# Shaping a minibinder against a fungal E2 enzyme

Our starting design is a 65-residue minibinder, and the prediction finds no dependable way to seat it on its target, an E2 ubiquitin-conjugating enzyme from Fungi incertae sedis. Every structure and outcome here comes from computation, with no affinities measured.

The starting design: MPSSSSRRKRPSRARRKAIIRLWRKAQDPLIVFLLKNGNNPDAGALIRQRLQEFQEAIREARKRQ

The target: MLSAEYISPAAIKRLSKEIQTIQTTPLEGIKLIVNDDNICDVQAWIYGPEGTPYEKGHFRVKLIMSPDFPNTPPKCYFQTKIFHPNVSSTGEVCVNTLKKDWNPDHGIAHILLTVKCLLIYPNPESALNEEAGKLLLERYDDYAKHAKLMTSIHAKKGDEPAAPVSTETVKKVEKKTDKKKKTLKRL

Structure prediction before any mutation:
């Protein structure tokens, strides 16, 4: 874990601004996880898009900043096990896919949205998981069943942390609104 | 259903290429769309519709060659 000491102060400032933007205007189906003690420790929950084999899944990902961020994209690792053609057995998302359309002006939101896009439309030509890539092309229903099974086993909702935003005072407020929501399901 | 239709047993390469083209064709516009609409909650329905159309196209390509 060398990212904070490895990237320039200017890159850290830019990363801080990107994080604040995502927290203010959240990406649909993506929940950023910020480490106040190490801003370069960027993680997120990506929710499996509806209509895909990953639907209802909660996938944790971690971004590892490159030494010359933002000139090259961060690496991205799934911390949650997933059966996907473009994700390696160690969770790494295919680097060539992340680099293909990287534009420094897009920032980490681009990486997160690219990963979401891969959940919707896997790339069969850049298969890091050859079994998944072969099934995707040749026996889609078997690919989908396997991916859905792995999602139900490993991407369960129960491990998701409570809040992505500041952890101190906001928790009290959200607890109260949660209780109000629960009492209104009656009709 | 005549048994001579089994003559088409071979074809997985042509079908594979057709399917790869469908995946490529679908993916680039989605990335652009998501970058412009990543915080739009209404985008999910459109994405679901496009995914259904794409899955149907994949099934059709599997049936042919």

We compare each candidate with the baseline, the best design so far. Mutations carry forward only when their candidate becomes the new baseline.

## 1. A26F+L51R

We begin with A26 in the binder's first helix and L51 in its second. Without a reliable pose, neither has contacts we can name.

Predicted binding is about the same, so the starting design stays. Adding an aromatic ring and a positive charge leaves the placement uncertain, with no interface to interpret.

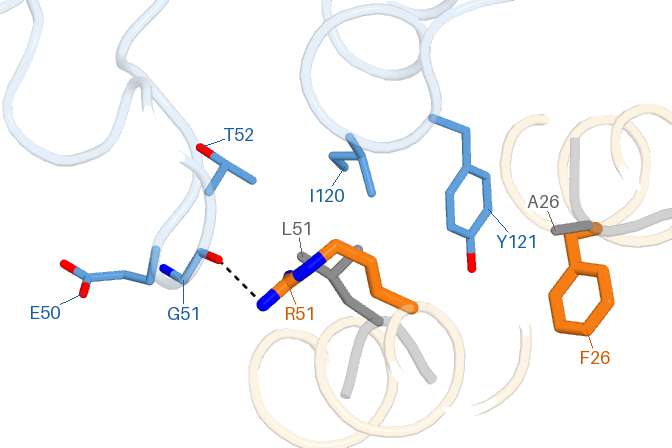
L51R and A26F with target E50, G51, T52, I120 and Y121, showing old side chains in gray, new ones in orange and target residues in blue. Only one of the repeated predictions is pictured each time, with dashes for its possible hydrogen bonds; the text goes by what most predictions agree on, which may be fewer bonds.

## 2. I31L+N39S

Next come I31 in helix 1 and N39 in the loop between the helices, again without known partners.

This candidate is predicted to bind better and becomes the baseline. We now have contacts to read: L31 rests against target D101, while S39 grazes the target loop from T25 to E28. Leucine generally suits helices better than isoleucine, and a small serine may fit neatly beside that loop, but we cannot divide the credit.

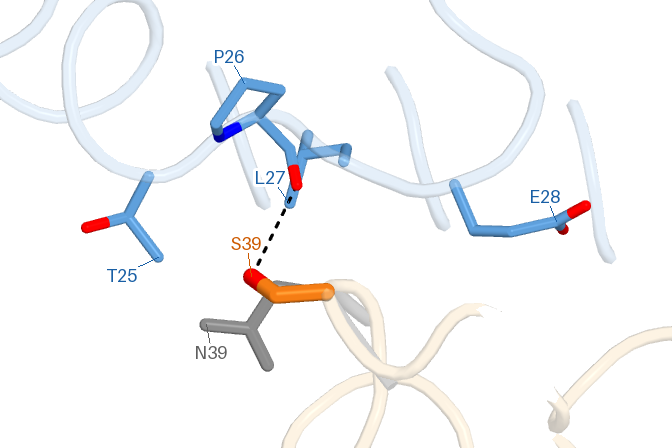
N39S with target T25, P26, L27 and E28.

## 3. R48L

In helix 2, R48 lies against target E50 and forms a salt bridge with it. Leucine removes the charge.

The design is predicted to bind far better, and we keep the mutation. L48 still touches E50, and contacts appear along helix 1: binder I20 meets target L137, W23 meets target Y140, and Q27 hydrogen-bonds to the backbone of target Y121. Binder D28 also no longer sits near the like charge of target D101. The gain probably reflects how this particular design settles as a whole, more than any special fit of leucine to E50.

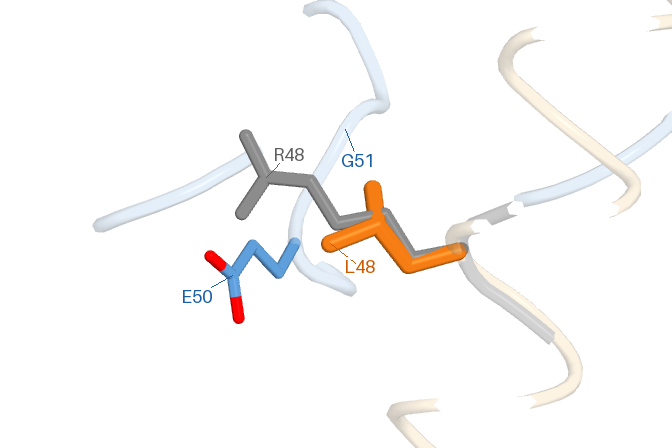
R48L with target E50 and G51.

## 4. R7N+P11L

Both positions lie in the binder's N-terminal loop. R7 has no lasting partner, while P11 leans on target E138.

We see no real change in predicted binding, and neither mutation is kept. N7 stays free of the target, and L11 only brushes target L137 and E138. The proline's contact seems to contribute little.

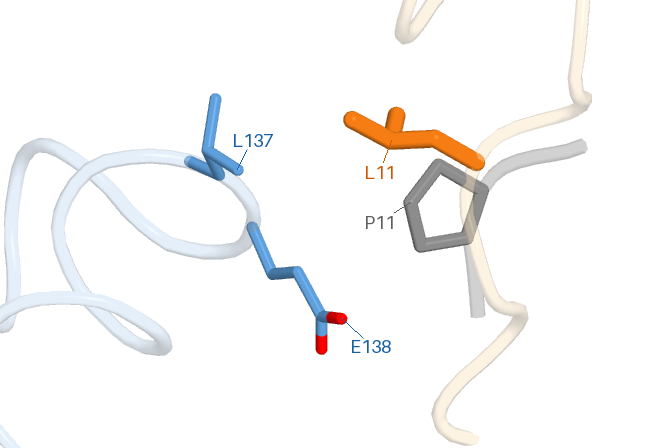
P11L with target L137 and E138.

## 5. R8N+Q27R

R8 is another loop residue with no regular contact. Q27, in helix 1, lies against target Y121 and N123 and hydrogen-bonds to the Y121 backbone.

Together, these mutations give a design predicted to bind better, our new baseline. R27 keeps both packing partners and now bonds to the backbone of target P122, while N8 remains unengaged. Arginine's reach and multiple donors plausibly suit the carbonyls of this target loop, although its effect is not isolated.

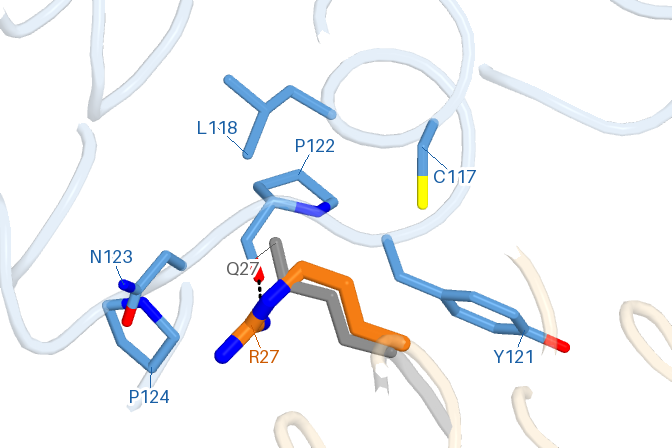
Q27R with target C117, L118 and Y121 through P124.

## 6. P11L+W23Y

In this baseline, P11 only grazes target E138. W23, in helix 1, nestles among target Y121, P122, P124, L136 and Y140.

The candidate is predicted to bind far worse, so we drop it. The binder adopts another pose, in which neither new residue holds a contact. Tyrosine may be too small and polar to replace tryptophan on this hydrophobic patch. The tolerance of P11L in candidate 4 supports that reading without proving it.

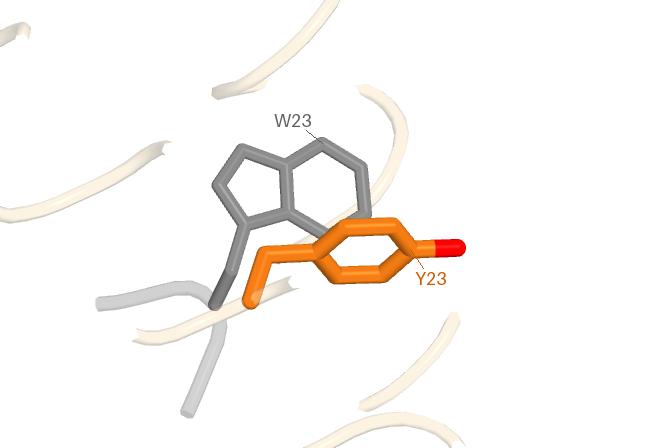
W23Y with the old binder overlaid on the new pose and no target residue near enough to draw.

## 7. G44D

G44, in helix 2, has no consistent contact with the target. Aspartate adds a short, negatively charged side chain.

With this single mutation, the design is predicted to bind far worse, and glycine stays. D44 forms a salt bridge with target K116 but also sits close to the acidic target E28. Elsewhere, binder R62 picks up target Y140. Repulsion, along with the cost of stripping water from a carboxylate, probably outweighs these additions.

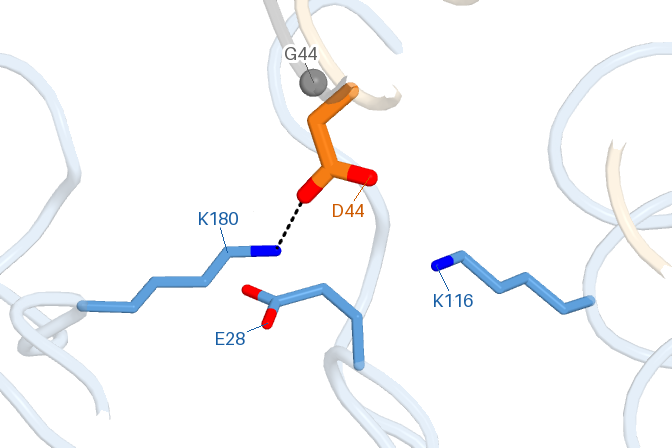
G44D with target E28, K116 and K180.

## 8. L31A+I58Q

By now, L31 in helix 1 rests on target T114 and C117, and I58 in helix 2 rests on target Y140.

This pair is predicted to bind far worse and is discarded. Neither replacement keeps a contact, and the pose shifts: binder W23 loses target L136 and Y140, and R27 loses its bond to target P122. Shrinking one hydrophobic side chain and making another polar probably weakens support across the interface, though we cannot say which matters more.

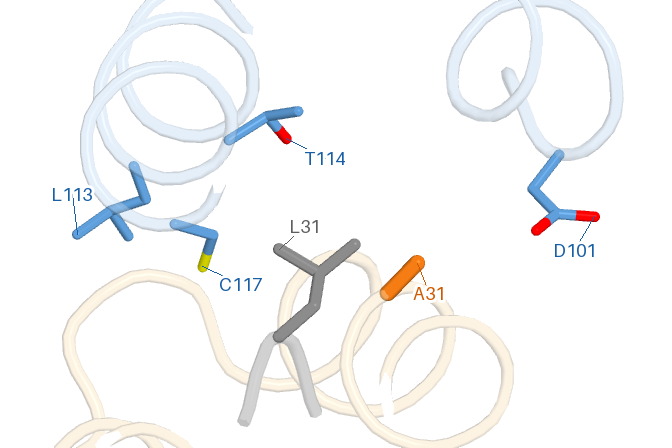
L31A with target D101, L113, T114 and C117.

## 9. A57R+R62H

Both positions are late in helix 2. A57 has no stable partner, while R62 touches target E138 and hydrogen-bonds to its backbone.

We get a new baseline, predicted to bind better. H62 lies along target L137 through Y140, with hydrogen bonds to the backbones of L136, L137, E138 and Y140, probably not all at once. Binder R27 also gains a bond to the target Y121 backbone. A compact imidazole may suit the carbonyls at this target helix end. R57 makes no lasting contact, but an indirect contribution remains possible.

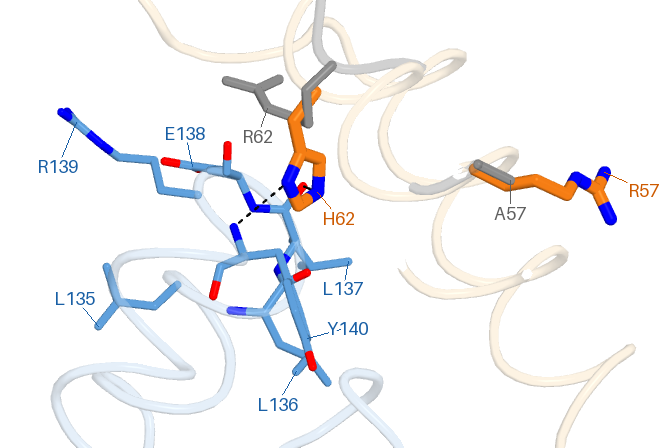
R62H and A57R with target L135 through Y140.

## 10. R21E+Q55N

R21, in helix 1, does not engage the target. Q55, in helix 2, hydrogen-bonds to the backbone of target G51, and both touches and hydrogen-bonds to target Y140.

The result is a design predicted to bind far worse, and the baseline holds. The pose changes, leaving E21 and N55 without steady partners. Asparagine, one carbon shorter, may fail to bridge G51 and Y140, although the charge reversal at position 21 could also matter.

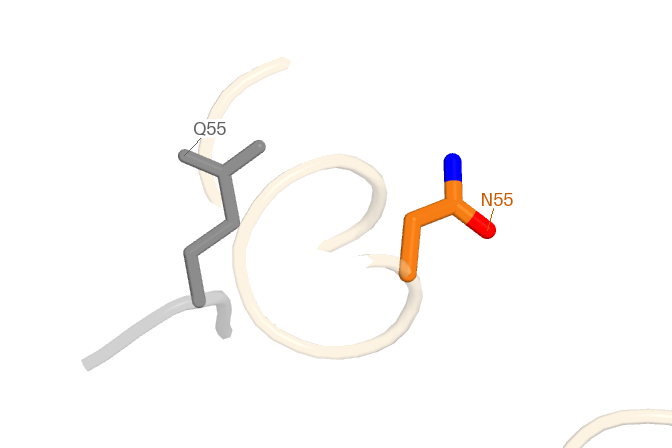
Q55N with the old binder superimposed on the new pose and no target residue within drawing range.

## 11. R7N

Here the loop residue R7, which has no persistent contact, changes alone.

Predicted binding is essentially unchanged, so arginine remains. N7 finds no partner either, suggesting that this charge matters little to the interface.

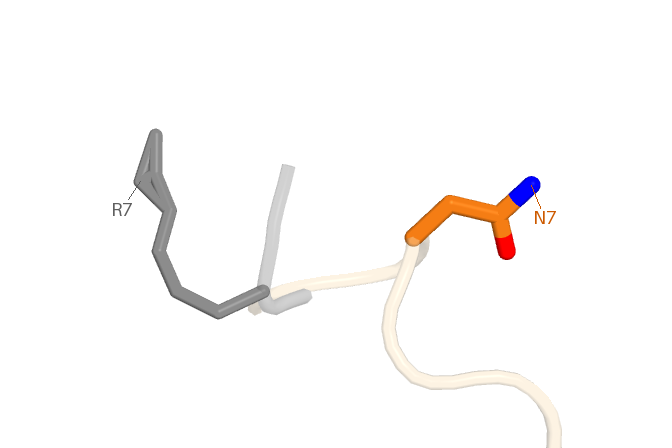
R7N with the old binder laid over the new pose and no target residue close enough to show.

## 12. W23Y+L48R

W23 occupies its patch of target Y121, P122, P124, L136 and Y140, while L48 touches target E50.

This combination is predicted to bind far worse, and we leave it behind. In the altered pose, Y23 retains only target Y121, and R48 has no regular contact. Both candidates carrying W23Y lose the pose, which suggests that the broad indole ring is an anchor, though neither tests it alone.

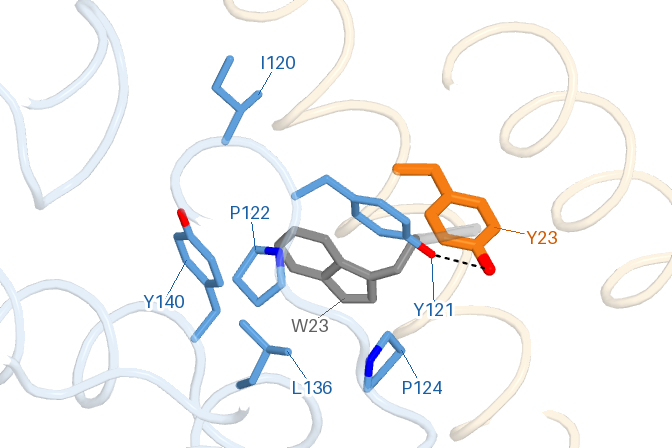
W23Y with target I120, Y121, P122, P124, L136 and Y140.

## 13. P11L+N40D

These are both binder loop positions: P11 rests on target E138, and N40 skims target E28.

The candidate comes out level with the baseline in predicted binding and is not adopted. L11 loses the contact, and D40 still only skims E28. Such a glancing approach may explain why the like charges carry no evident cost.

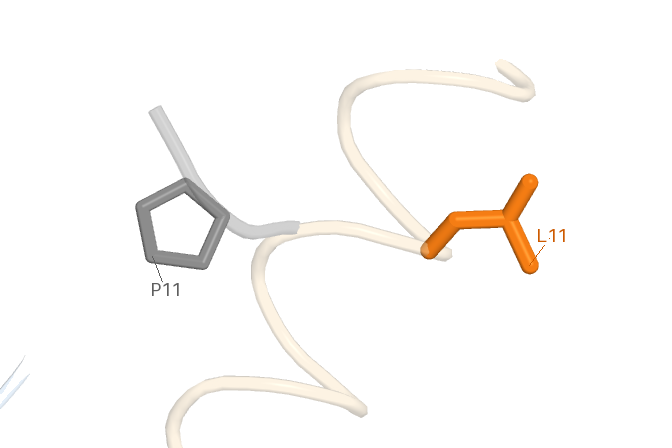
P11L with the old binder overlaid on the new pose and no target residue in drawing range.

## 14. K17R

K17 sits in helix 1 without a steady target partner, and arginine preserves its charge.

The swap makes no appreciable difference to predicted binding, so lysine stays. R17 is equally unengaged, as we might expect for a conservative change outside the interface.

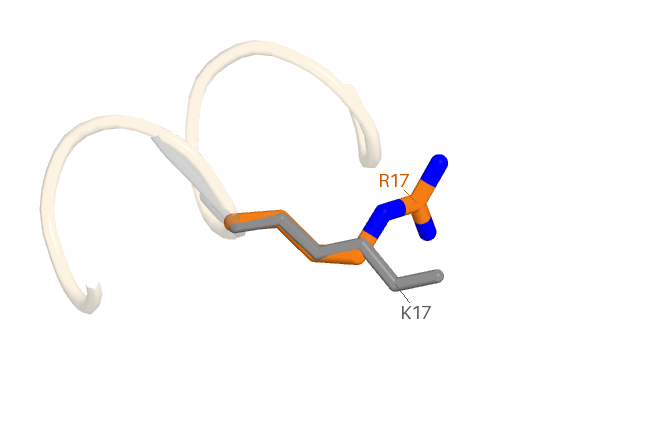
K17R, with no target residue near enough to appear.

## 15. R50S+H62F

In helix 2, R50 lightly touches target Y121, while H62 makes its backbone hydrogen bonds around target L136 to Y140.

We set this candidate aside, because it is predicted to bind far worse. The binder sits differently, with S50 against target Y121 and F62 lacking any stable contact. Phenylalanine keeps a ring but cannot supply histidine's hydrogen bonds. That is a likely cause, though R50S may share the responsibility.

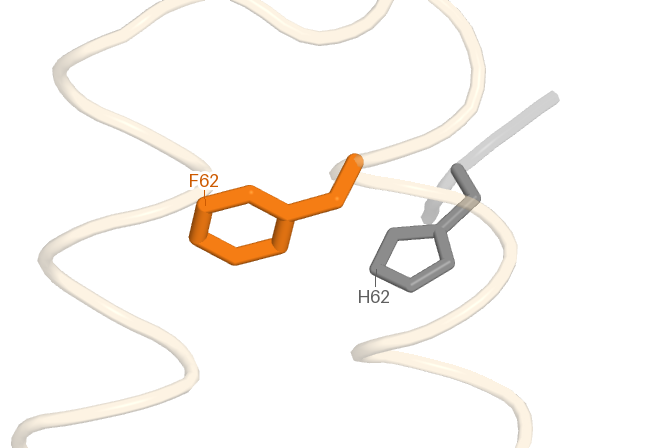
H62F with the old binder superimposed on the new pose and no target residue close enough to draw.

## 16. L48R

L48 lies against target E50. This mutation, on its own, reverses candidate 3.

Binding is predicted to be about the same, and leucine stays. R48 touches target E50 and G51, without the earlier salt bridge. The contacts do not fully explain the contrast with candidate 3. Perhaps the mutations acquired since then hold the pose well enough to accommodate either residue.

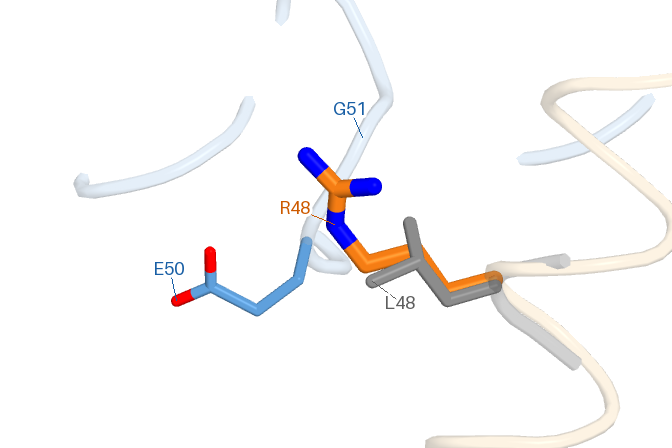
L48R with target E50 and G51.

## 17. G38F+I47W

G38, in the connecting loop, shares a backbone-to-backbone hydrogen bond with target E28. I47, in helix 2, rests on target I120.

The bulkier design is predicted to bind worse and is not kept. F38 preserves the bond and adds packing against target T25, L27 and L113. W47 trades I120 for packing and a hydrogen bond with target Y121. Meanwhile, binder L31 loses target T114, and binder L34 loses target L113. The new rings may gain their contacts by displacing well-fitted leucines.

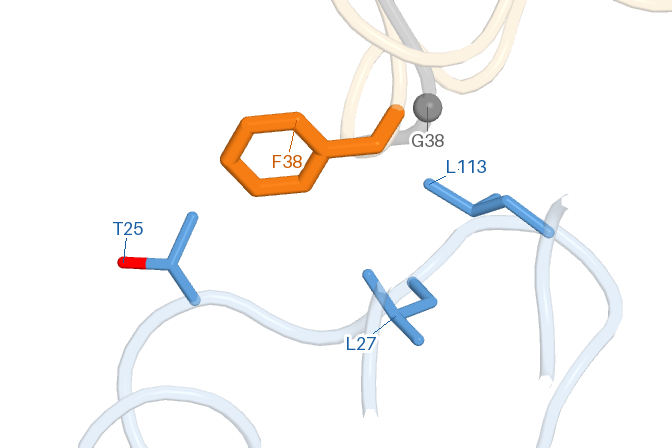
G38F with target T25, L27 and L113.

## What this target wants

The best design overall is candidate 9, which carries R8N+Q27R+I31L+N39S+R48L+A57R+R62H. It is predicted to bind far better than the start, with a confidently modelled interface.

Its sequence: MPSSSSRNKRPSRARRKAIIRLWRKARDPLLVFLLKNGSNPDAGALILQRLQEFQERIREAHKRQ

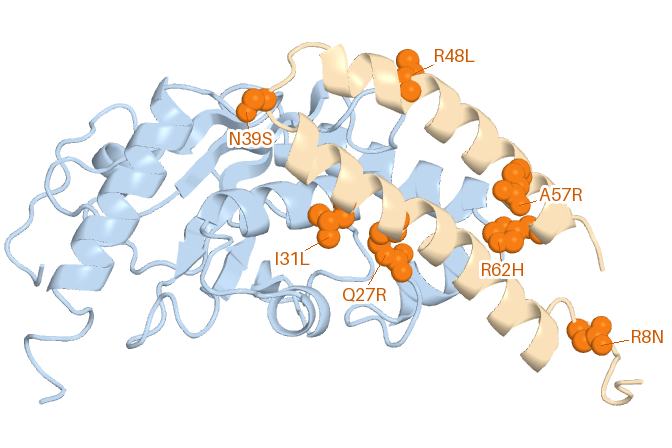
The whole final complex, with the target pale blue, the binder pale orange and side chains that differ from the start as orange spheres.

The predictions favor a hydrophobic face spread over two helices. In helix 1, tryptophan at 23 spans target Y121, P122, P124, L136 and Y140, while I19 and I20 cover target L137. Leucines at 30, 31 and 34 line the target surface from L113 to Y121. Helix 2 adds I47, L51 and F54 around target I120 and Y121, and I58 against target Y140.

Around that face, they favor polar groups that reach the target's backbone: arginine at 27 for Y121 and P122, serine at 39 for T25 and P26, glutamine at 55 for G51, and histidine at 62 for the stretch from L136 to Y140. Leucine at binder position 48 helps greatly in one background and is replaceable in another, while positions 7, 11, 17 and 40 appear tolerant of the mutations tried.

The clearest thing to avoid is aspartate at binder position 44, beside target E28. With less certainty, because the mutations come in pairs, the predictions also disfavor shrinking binder residues 23, 31 or 55, making 58 polar, removing the hydrogen-bonding ability of 62, and crowding 38 and 47 with large rings.